User: The target is bacterial ureidoglycolate hydrolase: MEIKVKYPTPDNFTKFGTIVVPSFKESPATFSENHNYWHNVADISQLGEEGTVGFLEIKRKEREFVLDKIERHRYALETFIPISGVGIFCLAPATPDKNVPDISSIEAFWIDGTASFFLAPGVWHWLPFTLTPEMKFVLLLKKSTVEKDLEIVDLPEKVKIVLTK

The starting nanobody is: QVQLVESGGGLVQPGGSLRLSCAASRSISDLIALGWYRQAPGKERESVASHVRETIPDYADSVKGRFTISRDNAKNTVYLQMNSLKPEDTAVYYCTTLADGSSSLSWGQGTQVTVSS

A model of the two together, with the target as the first chain:
């Protein structure tokens, strides 16, 4: 199975959660000659008192862009805020009544530092593939997510990620 | 397949500079990414620099501020300017490219860089 990488947009990302990109249709909540501020662009209240900040560093490996595993967190949103690097994020919509993703629903998105990814609870994802020596992210998640809310599954077939401009 | 041939390696003293070149057999203007890896004796290959699409170039922390990747599309050539070289930079350096519509890198044969007094 092959999938092509694409740019995330507010319209094409709705099935995975919220994407925050520098392109808003609504007017800024506050602004001046040298700034614009849009408020309430994503809701993280689901994290509650267990909310925490993580730091993710990915080192580039000499490997093909092939997805053969995927993971989810049923009970927590997870936010990926890029700091540096360029890579590819593979996602599938949540499947609350199943223990596997729909493999035909897997999509691949560019991570180029211009967007932040707010994954809804249960959204399937994998560690980003990097095209740069490293990638770095700030994560928002629950304190318990890594130890108590992690499901990893093998895909029934390998998914080859075809890079396109 | 893109054929890649590196040159410009050699022996240099600590604190010195080298400029590596990578000649490509086809146009590099339409590639998704350009990059350099290195492999020191007994170690795995590591990515040291890349330039992906229209973004700014990225570097490994160990070389940031000392190495600069660049390109000349008219000459189909990728460069790595290496300044303030350290003994730890001793390695075989490989040029890499990632073509539109691919899912794996193309590799050159490598060029040796040796930094010693």

Every structure and outcome here is predicted, and none is measured.

With p.Leu31Pro and p.Asp100Leu in the binder, is binding tightened or loosened?

Expert: Loosened, by the look of the prediction, so the starting design remains the reference. In CDR3, Leu100 rests against target Thr164 but cannot make the aspartate's hydrogen bond to the target's Lys165 backbone. In CDR1, Pro31 has no stable contact, and neighbouring Asp30 loses its backbone hydrogen bond to that same lysine. Either loss could matter.

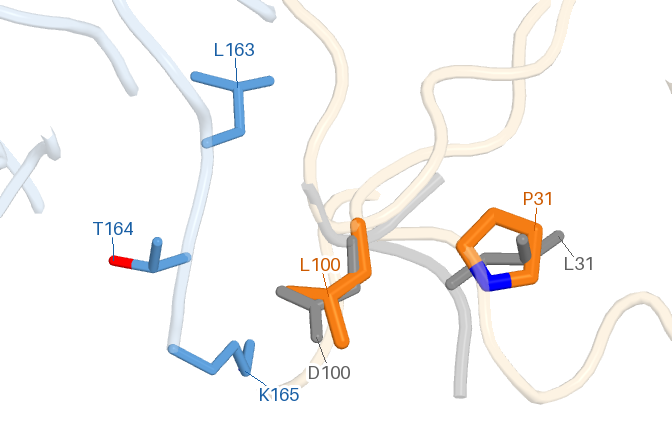
Changes p.Asp100Leu and p.Leu31Pro, with old side chains gray, new ones orange, and target Leu163, Thr164 and Lys165 blue. Dashes in these pictures mark polar contacts in a single prediction; the text counts only contacts that most of the models share.

User: How would you describe the impact of p.Asp58Glu and p.Leu98Ile?

Expert: Positive, according to the prediction, and this becomes the reference. Glu58 in CDR2 still lies against target Thr132, and Ile98 in CDR3 still meets target Phe65, Leu131 and Leu163. Isoleucine may fit that hydrophobic patch better, but the unchanged partners leave the gain unexplained.

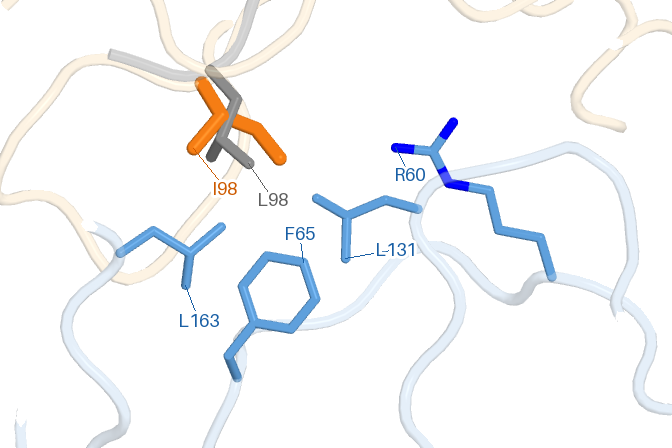
Change p.Leu98Ile among target Arg60, Phe65, Leu131 and Leu163.

User: Identify the impact of p.Asp30Trp and p.Ile32Ser on binding strength.

Expert: Predicted binding strength decreases sharply. In CDR1, Ile32 spans target Trp110, Leu163, Thr164 and Lys165, whereas the small, polar serine reaches only Leu163. Binder Trp30 finds no lasting partner in compensation. Lost hydrophobic packing is the likely cause, though the changes are not separated.

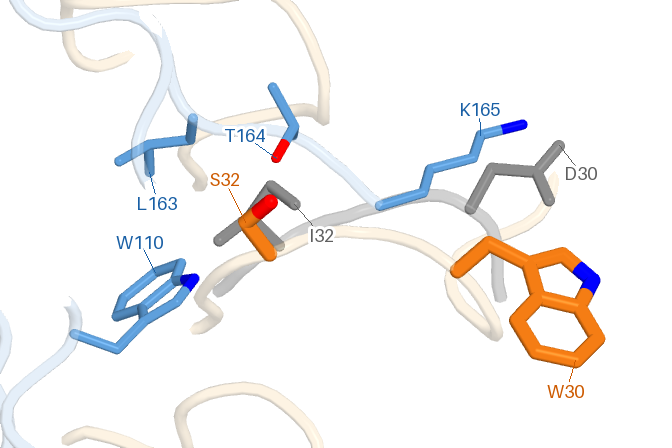
Changes p.Ile32Ser and p.Asp30Trp near target Trp110, Leu163 and Lys165.

User: I'm curious whether p.Arg53Met and p.Ala99Leu leave the target bound more firmly than the reference does.

Expert: Yes, more firmly as modelled, and both are carried forward. In CDR2, Met53 gives up the arginine's hydrogen bond and packing with target Tyr7, keeps target Trp110 and adds target Lys165. A neutral, flexible chain may suit that lysine better than another positive charge. Binder residue 99 only grazes target Leu163, before and after.

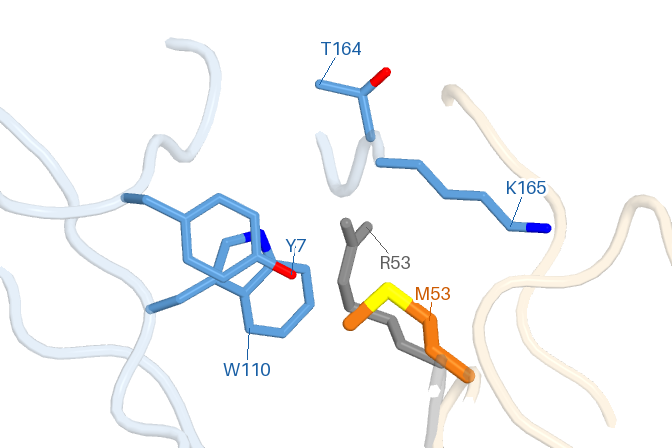
Change p.Arg53Met beside target Tyr7, Trp110 and Lys165.

User: Is the variant with p.Leu31Ile, p.Thr55His and p.Asp100Glu a stronger binder?

Expert: Yes, it is predicted to be stronger and becomes the reference. The longer Glu100 trades a hydrogen bond to target Thr164 for packing there, and bonds to the target's Lys165 backbone. His55 in CDR2 keeps target Val86 and adds target Asp112, while Ile31 stays peripheral. Elsewhere, binder Asp30 gains a salt bridge with target Lys165, and binder Leu105 settles against target Phe65. No single change can take the credit.

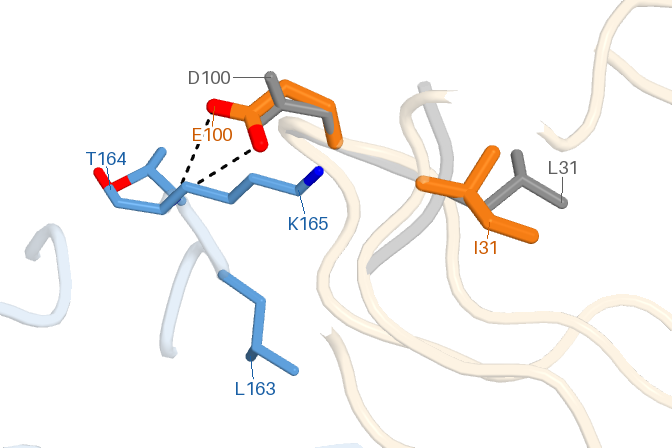
Changes p.Asp100Glu and p.Leu31Ile around target Leu163, Thr164 and Lys165.

User: Would p.Ile31Tyr, p.Ser50Gly and p.Leu105Met be a gain or a loss?

Expert: A predicted loss. Glycine removes the CDR2 hydroxyl that bonds to the target's Leu131 backbone, along with the contact to target Thr132. In CDR3, Met105 leaves target Phe65 and merely brushes target Arg60. Binder Tyr31 adds little, and the Asp30 salt bridge disappears, so several losses may contribute.

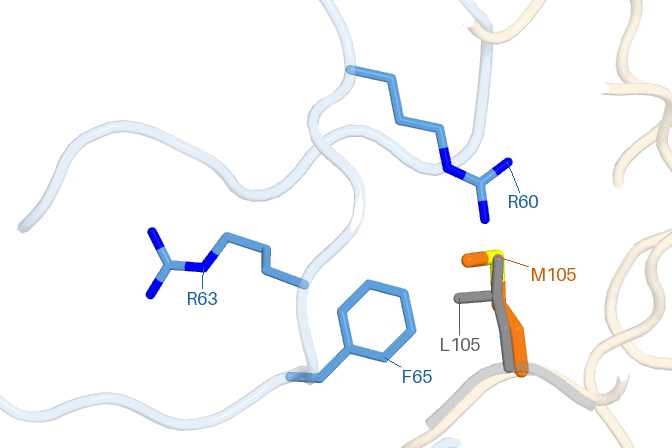
Change p.Leu105Met near target Arg60, Arg63 and Phe65.

User: With p.Asp30Tyr and p.Ser103Met, is binding tightened or loosened?

Expert: Loosened, the prediction suggests. Met103 in CDR3 keeps the backbone hydrogen bond with target Phe65 and the contact with target Lys160, and also reaches target Glu2 and Val162. Uncharged Tyr30, however, cannot form the salt bridge with target Lys165, which may outweigh the added packing.

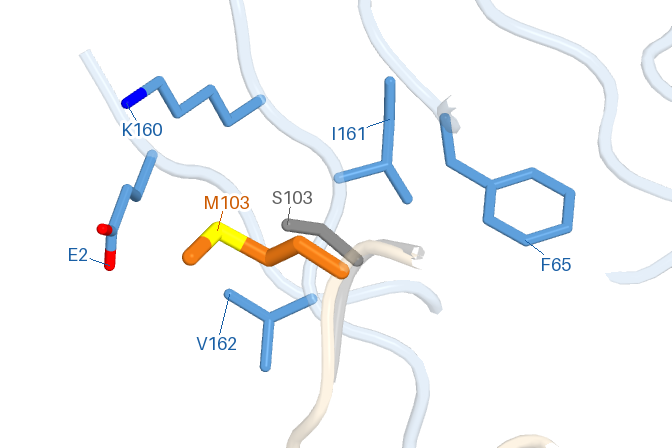
Change p.Ser103Met beside target Glu2, Phe65, Lys160 and Val162.

User: How would you describe the impact of p.Met53Leu, p.His55Gly and p.Ile98Leu?

Expert: Negative, as computed. Binder Leu53 and Leu98 keep their predecessors' partners, but Gly55 has no side chain to lay against target Val86 and Asp112. Binder Glu58 also loses a hydrogen bond to the target's Gly85 backbone, and binder Leu105 leaves target Phe65. A thinner CDR2 contact is plausibly part of the cost.

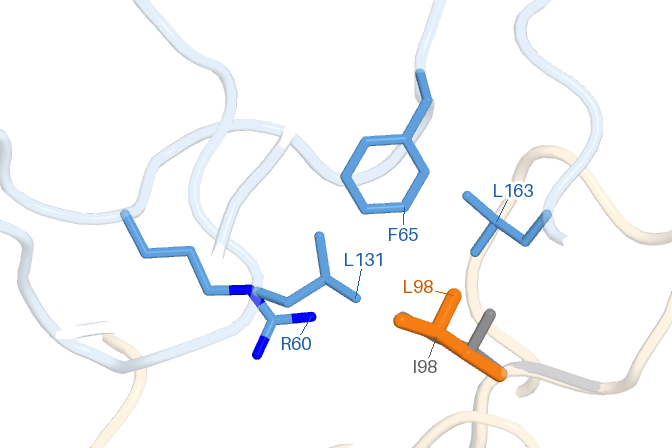
Change p.Ile98Leu among target Phe65, Leu131 and Leu163.

User: Identify the impact of p.Met53Ile and p.Glu100Asp.

Expert: Binding strength is expected to decrease. Binder Ile53 loses the methionine's packing against target Trp110 and hardly reaches target Lys165, perhaps because it is shorter and branches near the backbone. Binder Asp100 still bonds to that lysine's backbone and also bonds to target Thr164, making position 53 the likelier culprit.

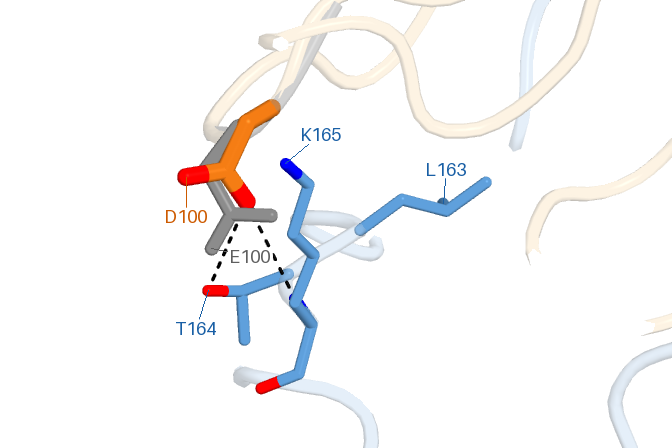
Change p.Glu100Asp next to target Thr164 and Lys165.

User: I'd like to know whether p.Ser50Asn and p.Leu105Val hold the target more firmly than the reference.

Expert: No, far less firmly in the prediction. Binder Asn50 keeps the bond to the target's Leu131 backbone, adds one to target Arg60, and presses against target Leu131, Thr132 and Pro133. The shorter Val105 only skims target Phe65. These contacts alone do not explain so large a drop.

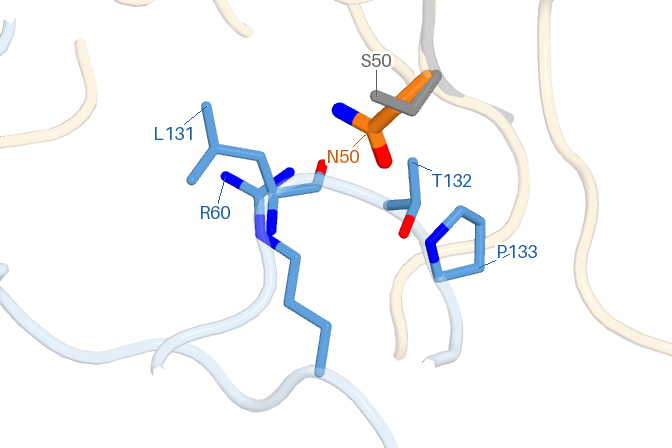
Change p.Ser50Asn among target Arg60, Leu131, Thr132 and Pro133.

User: Is the variant with p.Ile31Val and p.Leu105Val a stronger binder?

Expert: No, it is predicted to bind about as well, and the reference stays. Binder residue 31 remains at the fringe of target Lys165, and Val105 again gives up close contact with target Phe65. Since Val105 is tolerated here, Asn50 probably drives the previous trial's drop, possibly by crowding its site.

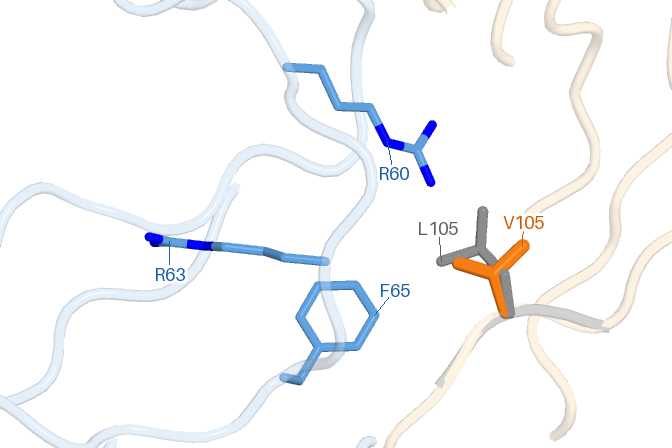
Change p.Leu105Val near target Arg60, Arg63 and Phe65.

User: Would p.Ser50Asp and p.Leu99Val be a gain or a loss?

Expert: A loss, as modelled. Binder Asp50 gains a salt bridge with target Arg60 but cannot donate serine's hydrogen bond to the target's Leu131 backbone. Confining a charge against that loop may also be costly. Binder Val99 stays marginal, while the Asp30 salt bridge and Leu105 packing both vanish.

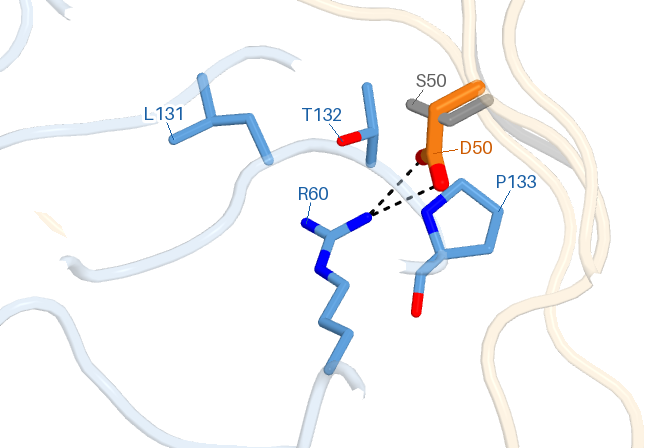
Change p.Ser50Asp among target Arg60, Leu131, Thr132 and Pro133.

User: With p.Met53Phe and p.Glu100Tyr, is binding tightened or loosened?

Expert: Greatly loosened, going by the prediction. Binder Phe53 still meets target Trp110 and Lys165, but Tyr100 leans on that lysine without bonding to its backbone. Binder Asp30 and Ile32 also lose their hold on it. The bulky rings may disturb the fit around the target's C-terminal end.

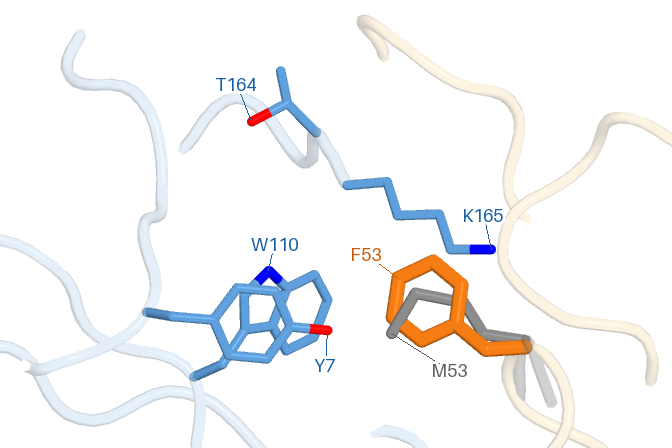
Change p.Met53Phe beside target Tyr7, Trp110 and Lys165.

User: How would you describe the impact of p.Ser50Thr, p.Ser104Thr and p.Leu105Ala?

Expert: The predicted impact is negative. Binder Thr50 preserves the bond to the target's Leu131 backbone, and Thr104 in CDR3 stays against target Glu64. Binder Ala105 no longer reaches target Phe65. The cost could come from trimming that side chain so far or from the threonines' extra methyl groups.

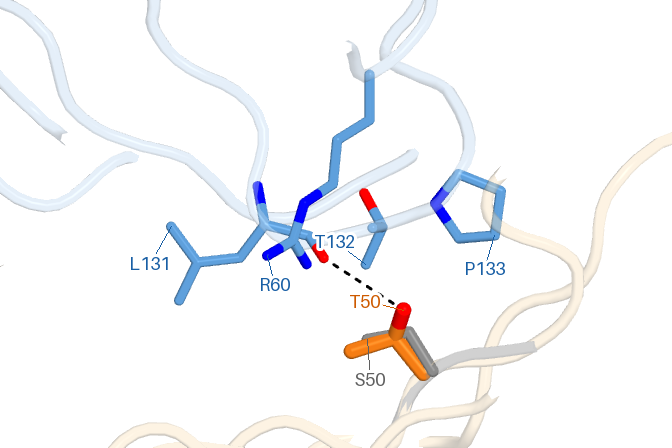
Change p.Ser50Thr next to target Arg60, Leu131 and Thr132.

User: Identify the impact of p.Ile32Gln, p.Gly101Trp and p.Ser104Val.

Expert: Computed binding strength decreases steeply. The binder cannot be placed reliably, so its new contacts are unknown. In the reference, Ile32 covers target Trp110 and Leu163, Gly101 pairs backbone to backbone with that leucine, and Ser104 touches target Glu64. A polar glutamine or a large ring replacing glycine could each upset this arrangement.

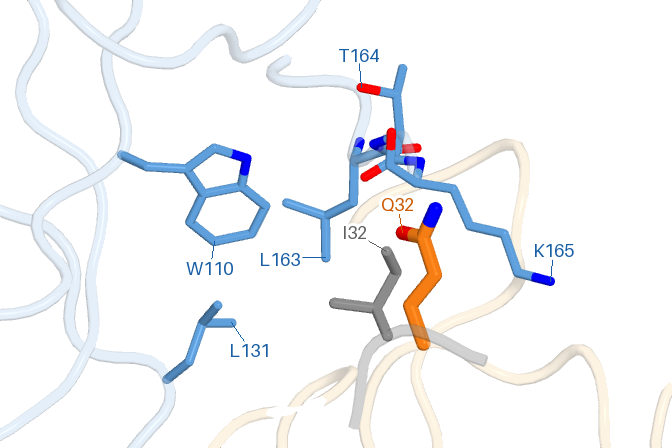
Change p.Ile32Gln with target Trp110, Leu131, Leu163 and Lys165.

User: I wonder whether p.Leu99Trp, p.Glu100Met and p.Ser103Glu leave the target bound more firmly.

Expert: No, the modelled hold is much weaker. Binder Met100 touches target Thr164 and Lys165 but lacks the glutamate's hydrogen bond. Binder Glu103 keeps its backbone pairing yet brings a negative charge near target Glu2, and Trp99 still scarcely meets target Leu163. The lost bond and the repulsion may act together.

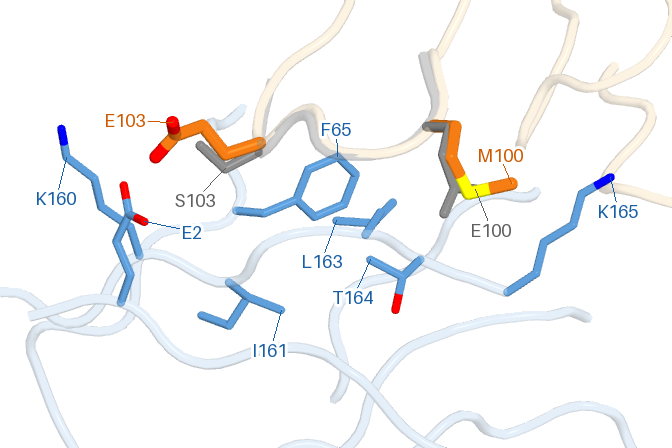
Changes p.Ser103Glu and p.Glu100Met near target Glu2, Phe65, Lys160 and Lys165.

User: Is the variant with p.Ile98Pro and p.Ser103His a stronger binder?

Expert: No, it is predicted to be far weaker. Binder Pro98 keeps target Leu163 but loses target Phe65 and Leu131, although His103 spreads onto target Glu64, Phe65 and Val66. Binder Asp30 and Glu100 both lose their polar links to target Lys165. Proline may bend CDR3 as well as uncover the hydrophobic patch.

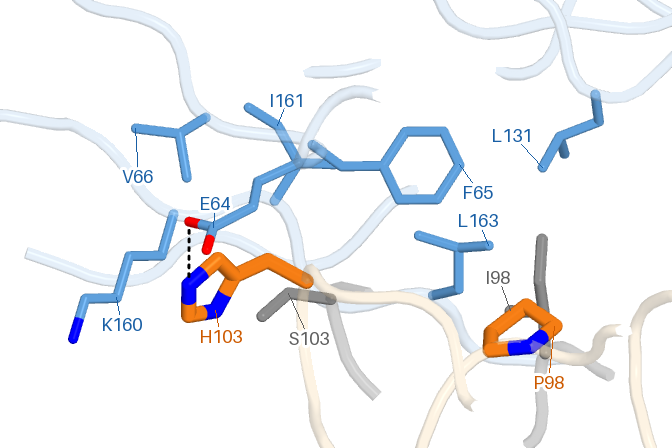
Changes p.Ser103His and p.Ile98Pro among target Glu64, Phe65, Leu131 and Leu163.

User: Which design is best overall?

Expert: The reference carrying p.Leu31Ile, p.Arg53Met, p.Thr55His, p.Asp58Glu, p.Leu98Ile, p.Ala99Leu and p.Asp100Glu. It is predicted to bind far better than the start, with a confidently modelled interface.

Its sequence is: QVQLVESGGGLVQPGGSLRLSCAASRSISDIIALGWYRQAPGKERESVASHVMEHIPEYADSVKGRFTISRDNAKNTVYLQMNSLKPEDTAVYYCTTILEGSSSLSWGQGTQVTVSS

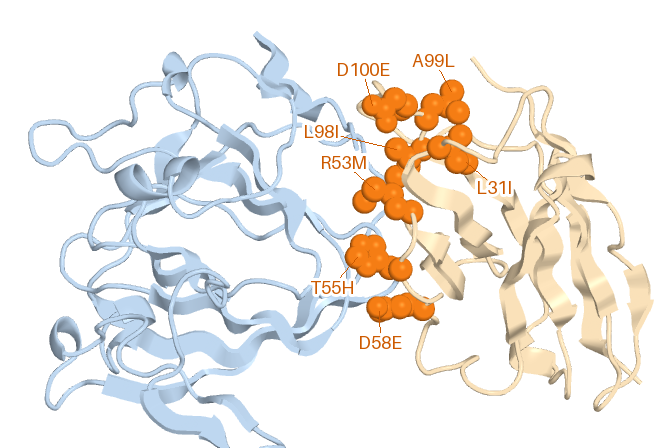
The whole final complex, with the target pale blue, the binder pale orange and side chains that differ from the start as orange spheres.

User: What does this target want from a binder?

Expert: The predictions favor aliphatic cover for its hydrophobic surface: binder Ile98 on target Phe65, Leu131 and Leu163, with binder Ile32 and a flexible Met53 on target Trp110. They also favor acidic residues around target Lys165, with binder Asp30 forming a salt bridge and Glu100 bonding to the backbone.

In CDR2, they favor a small hydrogen bond donor at position 50, where every variant replacing serine fares worse, along with His55 against target Val86 and Asp112, and Glu58 reaching target Gly85. Small binder residues at 101 to 103 pair with the backbone of target Leu163 and Phe65, while framework Tyr37 and Arg45, never varied, engage target Arg60 and Glu62. Binder positions 31 and 99 make little contact.

Because the changes come in groups, what to avoid is an inference: polar residues at binder position 32, proline at 98, hydrophobic or aromatic residues at 100, and bulk at 101 or 103. Extra contacts alone do not ensure better predicted binding.